# Mutations in a minibinder against a Lokiarchaeota DUF3782 protein

The target is a DUF3782 domain-containing protein from Candidatus Lokiarchaeota archaeon.

Target sequence: MKLGFEEAKRERDALKAYLATTSTRSGFNLEKLVLNVLKNELIQENIDRSKISQINLIDKEGDVYFKNYSTDIDVLFQDGKTILMEIKATADNRDIYDLLRKAKLYELQMGVKPDKLILACLEINRTNFKQAIKQDVNLIAGQIT

Starting binder sequence: MKTIAEVLEKAAEEYRESAENFEEKYGSGGSEFEIFLRFLSIILEKLAEELEELEKVKEKREEKEES

Here is the predicted structure of the unmutated complex.
């Protein structure tokens, strides 16, 4: 539908305008905003948005964390391939290891080994950046300090 | 006809351009809005790259199996 393209463009422009009015004092949920942006881009092209979602996991048996520990993965992409992405404002080694643990939990519960792990952050220091490379975690960083 | 990777790459371009236009109009200075737009662009671009890389691995497997 051609109306969907124009509506999607307006929604993207409205998001940009909304973000332009938010300041450092504005409390916005970074990971939810990124997730919604990704979903909206798929909708604009009539691609099933369910291919991108947030997923909740429970470590019922304590295989990775401890019994009944509840966690989530900010962004799950599924389209014959599985990508897990976590989003942080500032990331460090704890976030790298946590993503690896979430990936293990996901594999145990879903029976699918993720194809890619991505840690997206606004900021990470150089030592932790090098650690992500060593752990085969695909890193997106706005700034490396 | 567009792949998901192509959709995300196009969107990344648009967010980057929006950040550049914002900087030209209002001046840069580490505006959180401009920084966030650039961050979104990088995320979209990286995801597109990873999807393209995964497609290349799939194509290699299929060629090997067909030979």
């Amino acid at each position: 539908m051609k109306l969907g393209f124009e509506e999607a463009k307006r929604e993207r422009d409205a998001l940009k305008a909304y973000l332009a009015t938010t300041s450092t004092r504005s409390g916005f949920n970074l990971e939810k905003l990124v997730l919604n942006v990704l979903k909206n881009e798929l909708i604009q092209e009539n691609i099933d948005r369910s291919k991108i979602s947030q997923i909740n996991l429970i470590d019922k048996e304590g295989d990775v964390y401890f019994k009944n520990y509840s966690t989530d993965i900010d962004v799950l992409f599924q389209d014959g391939k599985t990508i897990l992405m976590e989003i942080k404002a500032t990331a460090d080694n704890r976030d790298i290891y946590d993503l690896l643990r979430k990936a293990k939990l996901y594999e145990l519960q879903m029976g699918v080994k993720p194809d890619k792990l991505i840690l997206a952050c606004l900021e990470i220091n150089r030592t932790n950046f090098k650690q992500a490379i060593k752990q085969d975690v695909n890193l997106i960083a706005g700034q490396i300090t | 006809m567009k792949t998901i990777a192509e959709v995300l790459e196009k969107a990344a371009e648009e967010y980057r351009e929006s950040a550049e236009n914002f900087e030209e109009k209002y001046g840069s200075g580490g505006s959180e809005f401009e920084i966030f737009l650039r961050f979104l662009s990088i995320i979209l671009e990286k995801l597109a790259e990873e999807l393209e890389e995964l497609e290349k691995v799939k194509e290699k497997r299929e060629e090997k199996e067909e030979s």

All structures and binding changes described here are computational predictions, not experimental observations.

Round 1. The binder takes isoleucine in place of Tyr15, which rests against target Val37, and glutamine in place of Glu50, which forms a salt bridge with target Lys116. The modelled interaction gets much weaker, and the starting design remains the parent. The variant cannot be placed reliably on the target, so the effects of losing the ring and the charge cannot be separated.

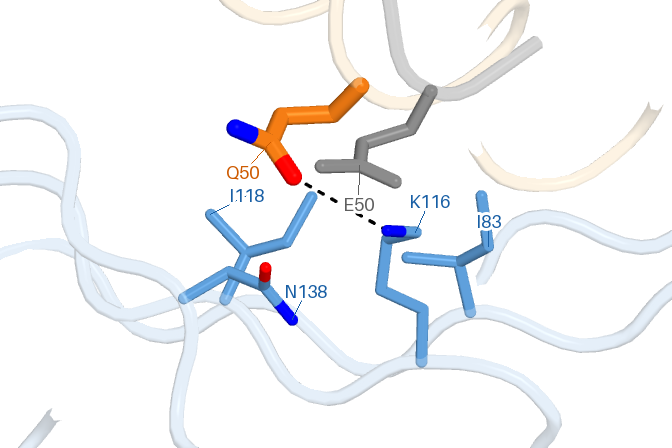
Glutamine in place of Glu50 near target Ile83, Lys116, Ile118 and Asn138, with the old side chain gray, the new one orange and target residues blue. These views use one predicted model apiece and draw its polar contacts as dashes; the description keeps to bonds found in a majority of the models.

Round 2. Threonine goes in place of Ile4, which lies on the binder's first helix against target Leu42, Ile47, Phe77 and Asp79. Predicted binding hardly changes, and the parent stays. The binder shifts, and Thr4 hydrogen-bonds to target Lys51 and Asp79, perhaps making up for the lost hydrophobic packing.

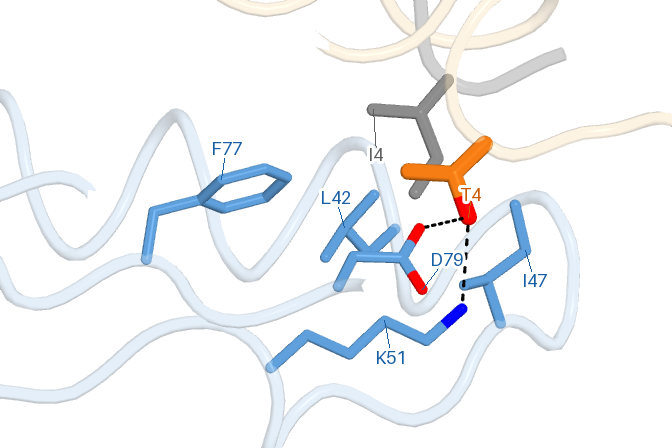
Threonine in place of Ile4, with target Leu42, Ile47, Lys51, Phe77 and Asp79.

Round 3. Glutamate in place of Ile4, at that same largely hydrophobic patch, comes with aspartate in place of Glu53, a salt-bridge partner of target Lys116. The pair is predicted to impair binding severely and is dropped. No dependable binding mode emerges. A carboxylate among nonpolar residues and beside target Asp79 is a plausible cause, though neither mutation is tested alone.

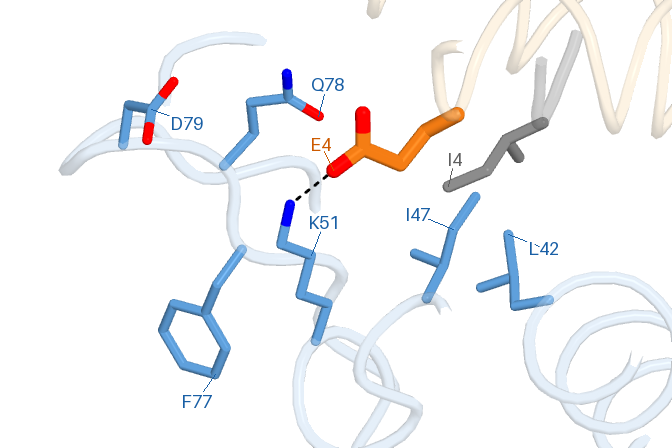
Glutamate in place of Ile4, with target Leu42, Ile47, Phe77 and Asp79.

Round 4. The second helix receives tryptophan in place of Glu53, which pairs with target Lys116. The modelled interaction is about as strong as before, and the parent is retained. Trp53 only grazes the lysine, suggesting that this salt bridge contributes little.

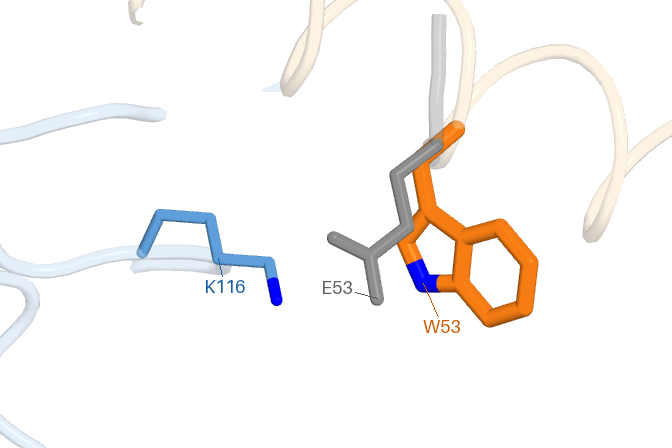
Tryptophan in place of Glu53, beside target Lys116.

Round 5. Isoleucine goes in place of Glu50, which lies against target Lys116 and pairs with its charge. This is predicted to improve binding, and the variant becomes the parent. Ile50 still touches Lys116 and also reaches target Ile83, Ile118 and Asn138. Covering this partly hydrophobic surface appears to be worth more than the salt bridge.

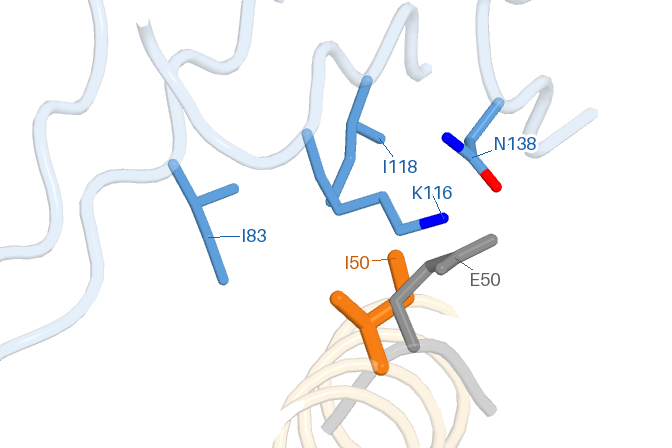
Isoleucine in place of Glu50, with target Ile83, Lys116, Ile118 and Asn138.

Round 6. The mutation is lysine in place of Arg16, a first-helix residue with no persistent target contact. Predicted binding stays level, so Arg16 remains. Lys16 finds no lasting partner either, and exchanging one positive side chain for another away from the target probably matters little.

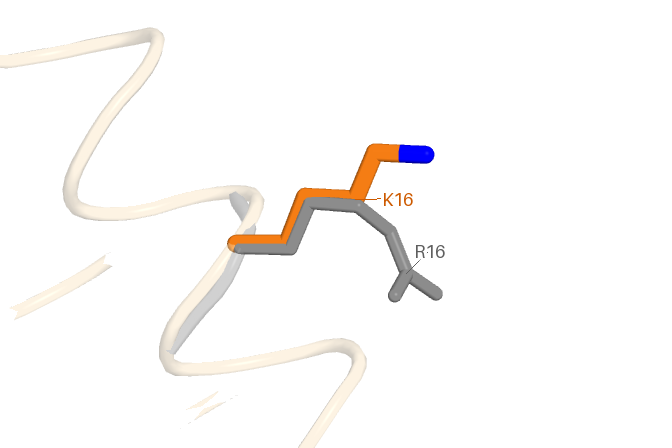
Lysine in place of Arg16, with the old binder overlaid on the new pose and no target residue near enough to draw.

Round 7. Threonine in place of Gly30, a loop residue without a stable target partner, accompanies methionine in place of Leu54, which touches target Lys81, Ile83, Asp115 and Lys116. The modelled interaction is essentially unchanged, and neither is kept. Thr30 likewise stays unengaged, while Met54 meets the same residues as leucine and seems to do the same job.

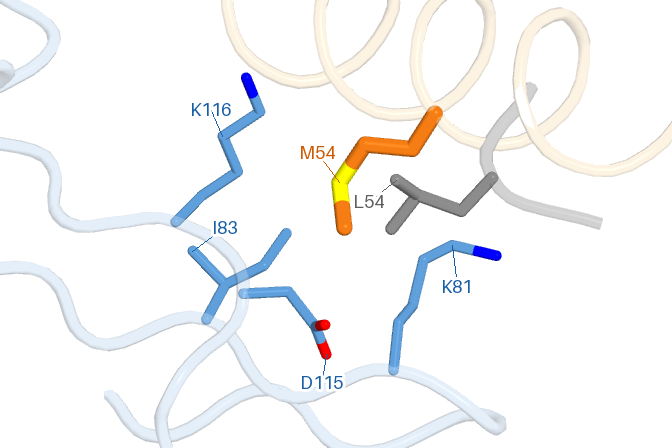
Methionine in place of Leu54, with target Lys81, Ile83, Asp115 and Lys116.

Round 8. Histidine is tried in place of Ile4, which sits against target Leu42, Ile47, Phe77 and Asp79. The modelled interaction gets far weaker, and Ile4 stays. There is no reliable structure from which to read contacts. Since threonine is tolerated, polarity alone is an unlikely explanation; the site may need a compact, beta-branched side chain and fit a ring poorly.

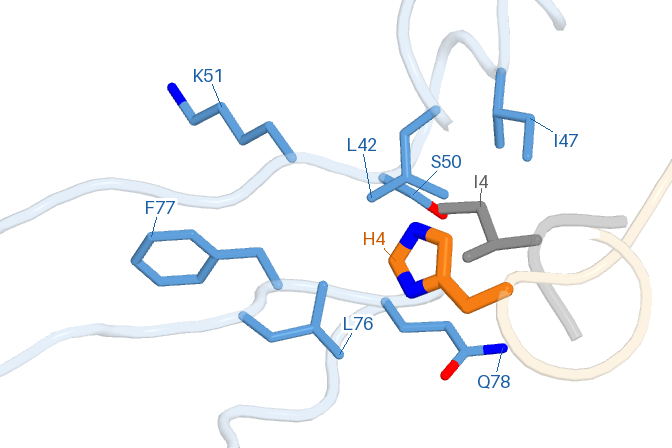
Histidine in place of Ile4, with target Leu42, Ile47, Lys51 and Phe77.

Round 9. The first helix takes phenylalanine in place of Leu8, which only brushes target Leu38. The modelled interaction gets stronger, and Phe8 joins Ile50 in the parent. The ring lies against target Leu38, Glu41, Leu42 and Ile52, and binder Leu47 now also meets Leu38. The larger side chain likely fills space that leucine leaves open.

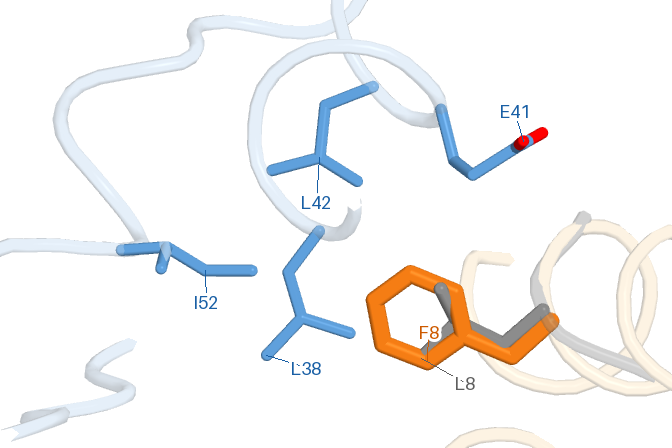
Phenylalanine in place of Leu8 near target Leu38, Glu41, Leu42 and Ile52, with the old binder overlaid on the new pose.

Round 10. Histidine goes in place of Leu44, a second-helix residue touching target Leu38. No real change in binding is predicted, and the parent stands. His44 keeps that contact and hydrogen-bonds to target Glu41. However, the binder shifts and its Leu40 leaves target Val34 and Val37, which may cancel the gain.

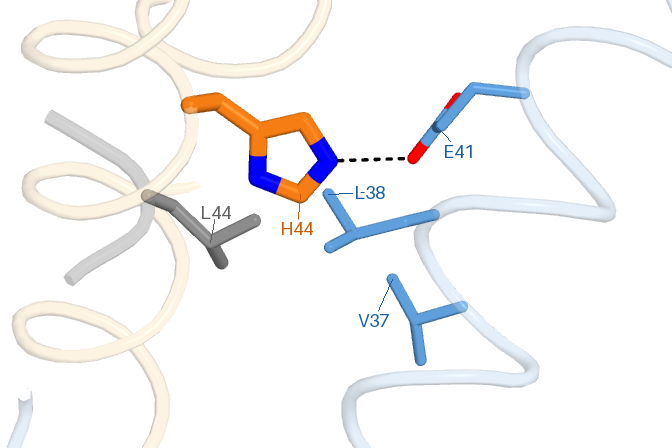
Histidine in place of Leu44, with target Val37, Leu38 and Glu41.

Round 11. Aspartate in place of Glu55 shortens a side chain that forms a salt bridge with target Lys81. The modelled interaction holds steady, and the mutation is not carried forward. Asp55 makes the same bridge, so either length of acid seems adequate.

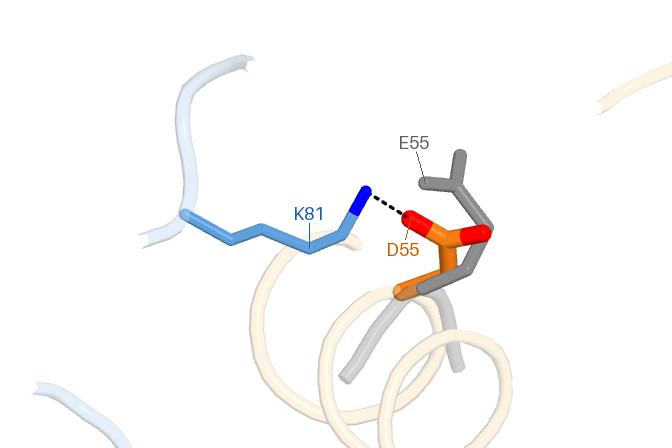
Aspartate in place of Glu55, beside target Lys81.

Round 12. The binder takes arginine in place of Phe33, which touches target Lys16, Leu19 and Ala20 in the starting design but has no consistent contact in the current parent. Predicted binding is much the same, and Phe33 is retained. Arg33 does not settle on the target either, suggesting a peripheral position.

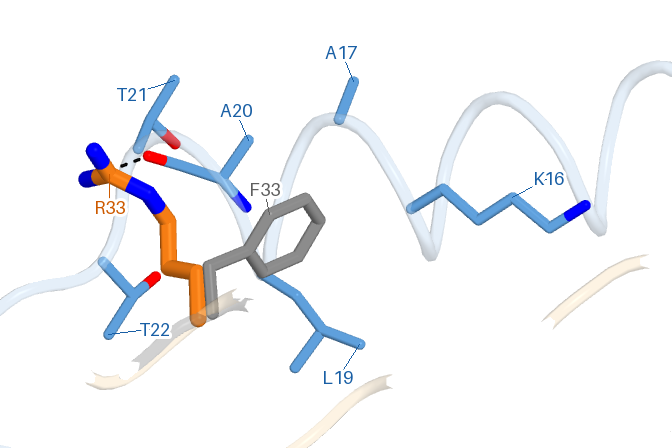
Arginine in place of Phe33, with target Lys16, Leu19 and Ala20.

Round 13. Alanine goes in place of Leu51, which contacts target Phe77 and Ile83, and glutamate in place of Leu54, which contacts target Lys81, Asp115 and Lys116. Together they leave the modelled interaction about where it was, and both leucines stay. Ala51 scarcely reaches Phe77, and Glu54 lies against target Asp79 and Gly80. The binder repositions and brings its Phe8 onto target Phe77, possibly compensating for the lost leucine packing.

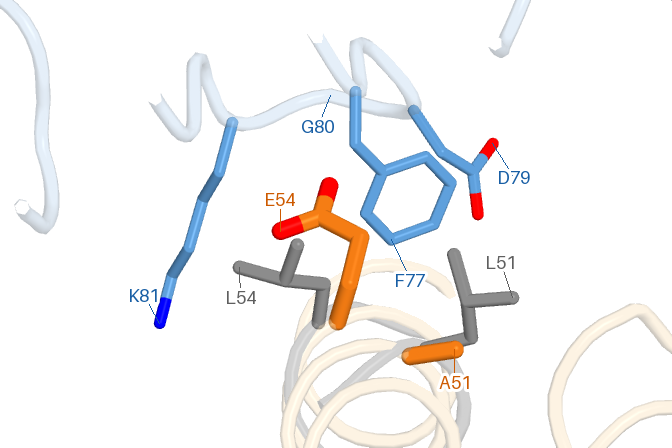
Alanine in place of Leu51 and glutamate in place of Leu54 near target Phe77, Asp79, Gly80 and Lys81, with the old binder overlaid on the new pose.

Round 14. Asparagine goes in place of Phe39, which sits on the second helix among target Leu30, Ile87, Ala120, Cys121 and Leu122. The mutation is predicted to impair binding and is discarded. Asn39 retains only Leu122, and as the binder shifts, its Leu40 and Ile43 lose target Val34 and its Leu44 loses target Leu38. A small polar amide probably cannot fill this hydrophobic pocket and hold the helix in position.

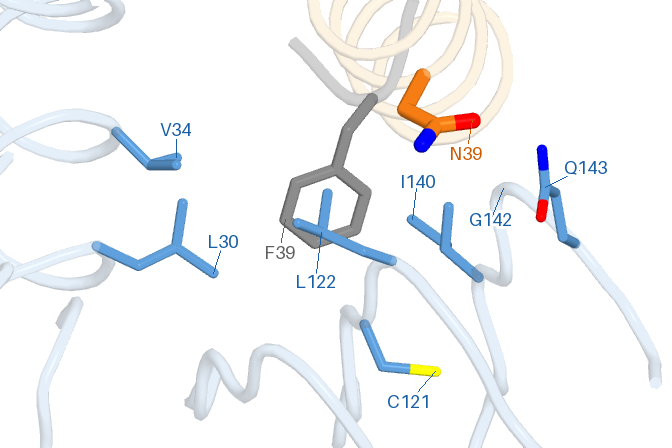
Asparagine in place of Phe39, with target Leu30, Val34, Cys121, Leu122 and Ile140.

Round 15. Leucine in place of Ile4 is combined with glycine in place of Leu51. Ile4 touches target Leu42, Ile47, Phe77 and Asp79, and Leu51 touches target Phe77 and Ile83. The modelled interaction gets markedly weaker, and the parent stays. Leu4 keeps isoleucine's partners and adds target Lys51, whereas Gly51 merely skims target Lys81. Glycine removes packing and may destabilize the helix more than alanine does, but losing beta branching at position 4 could also contribute.

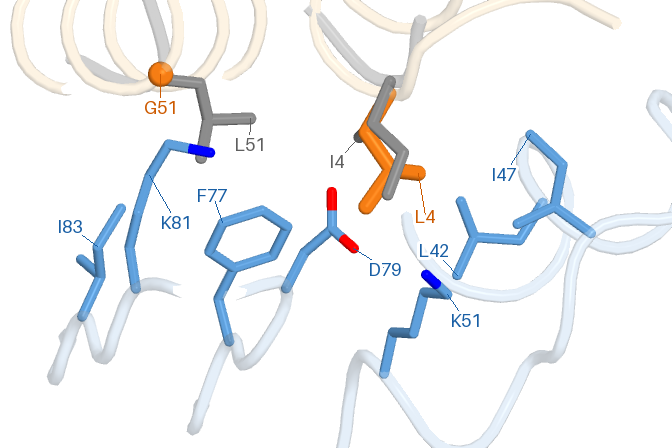
Leucine in place of Ile4 and glycine in place of Leu51, with target Leu42, Ile47, Phe77, Lys81 and Ile83.

Round 16. The second helix receives isoleucine in place of Phe36, which touches target Leu30, and arginine in place of Ile42, which touches target Ile140. The pair is predicted to improve binding, and both enter the parent. Ile36 nestles against target Leu19, Phe28 and Leu122, while Arg42 hydrogen-bonds to the backbone of target Ala141 and Gly142. The gain could come from the new hydrophobic fit, from arginine's long reach to the backbone, or from both.

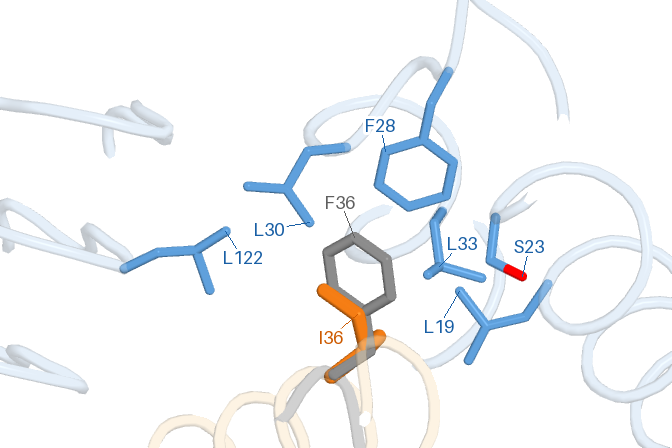
Isoleucine in place of Phe36, with target Leu19, Phe28, Leu30 and Leu122.

Round 17. Histidine in place of Leu44 is tried on the new parent, where the leucine still touches target Leu38. Predicted binding again barely moves, and Leu44 stays. His44 contacts Leu38 and hydrogen-bonds to target Glu41 as before. That bond may only repay the cost of taking polar groups out of water.

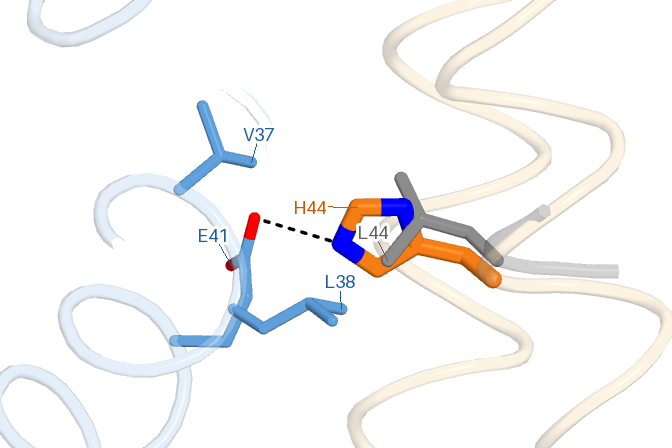
Histidine in place of Leu44, near target Val37, Leu38 and Glu41.

Round 18. Glutamate in place of Lys46 reverses the charge of a residue lying against target Ile140. The modelled interaction is no stronger or weaker to speak of, and the parent is kept. Glu46 also rests on Ile140, so the contact probably depends on the side chain's hydrocarbon stem more than its charge.

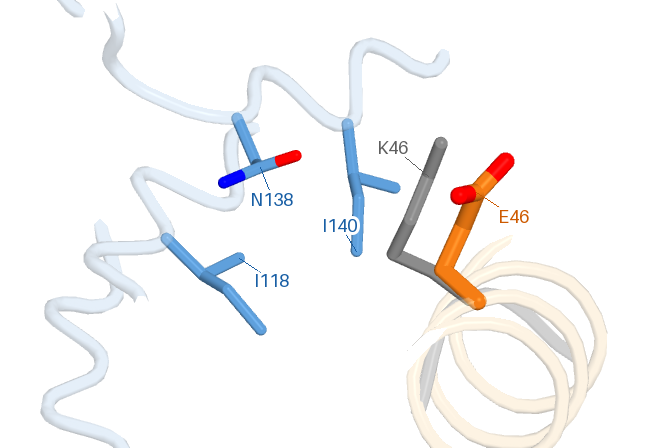
Glutamate in place of Lys46, with target Ile118, Asn138 and Ile140.

Round 19. Valine goes in place of Glu32, which just reaches target Ser23, and leucine in place of Phe33, which in this parent touches target Lys16 and Leu19. The predicted effect on binding is negligible, and neither is adopted. Val32 remains marginal, Leu33 keeps only Leu19, and binder Ile36 loses target Phe28. This edge of the interface appears to tolerate small losses.

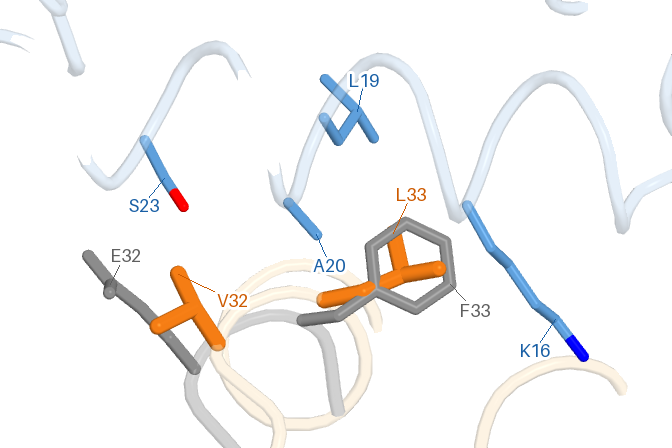
Valine in place of Glu32 and leucine in place of Phe33, with target Lys16, Leu19, Ala20 and Ser23.

The best design overall is the parent from round 16, carrying Phe8, Ile36, Arg42 and Ile50. Its modelled interaction is much stronger than that of the starting design, and its interface is predicted with confidence.

Final binder sequence: MKTIAEVFEKAAEEYRESAENFEEKYGSGGSEFEIILRFLSRILEKLAEILEELEKVKEKREEKEES

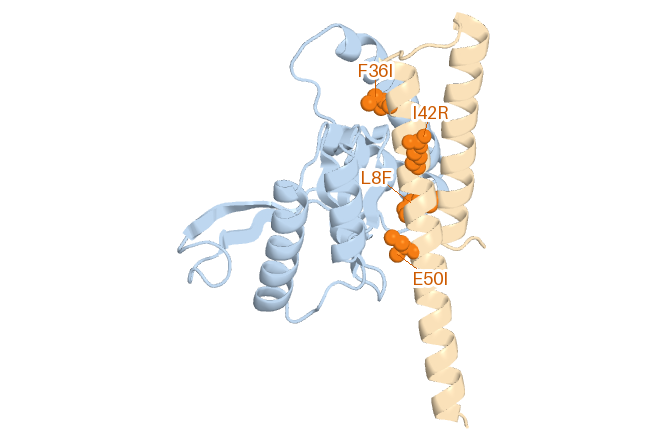
The final complex, with the target pale blue, the binder pale orange and the side chains that differ from the start as orange spheres.

The predictions favor a binder that lays hydrophobic side chains from both helices against this target. On the first helix, they favor a compact, beta-branched residue at position 4, facing target Leu42, Ile47 and Phe77, and an aromatic ring at position 8, against target Leu38 and Leu42. On the second, they favor phenylalanine at position 39, in the pocket around target Leu30, Ile87 and Leu122, and a branched hydrophobic residue at position 50, over target Ile83 and Ile118. Binder Leu40, Ile43 and Leu47 pack between these sites but are untested. Isoleucine at position 36 and a backbone-binding arginine at position 42 are favored as a pair.

Binder positions 16, 30, 32, 33, 44, 46, 53, 54 and 55 each accept a substitution with little predicted effect, and an added hydrogen bond is no guarantee of a gain. The predictions argue against histidine at position 4 and a small polar residue at position 39. They also disfavor three combinations whose members are not tested separately: Ile15 with Gln50, Glu4 with Asp53, and Leu4 with Gly51.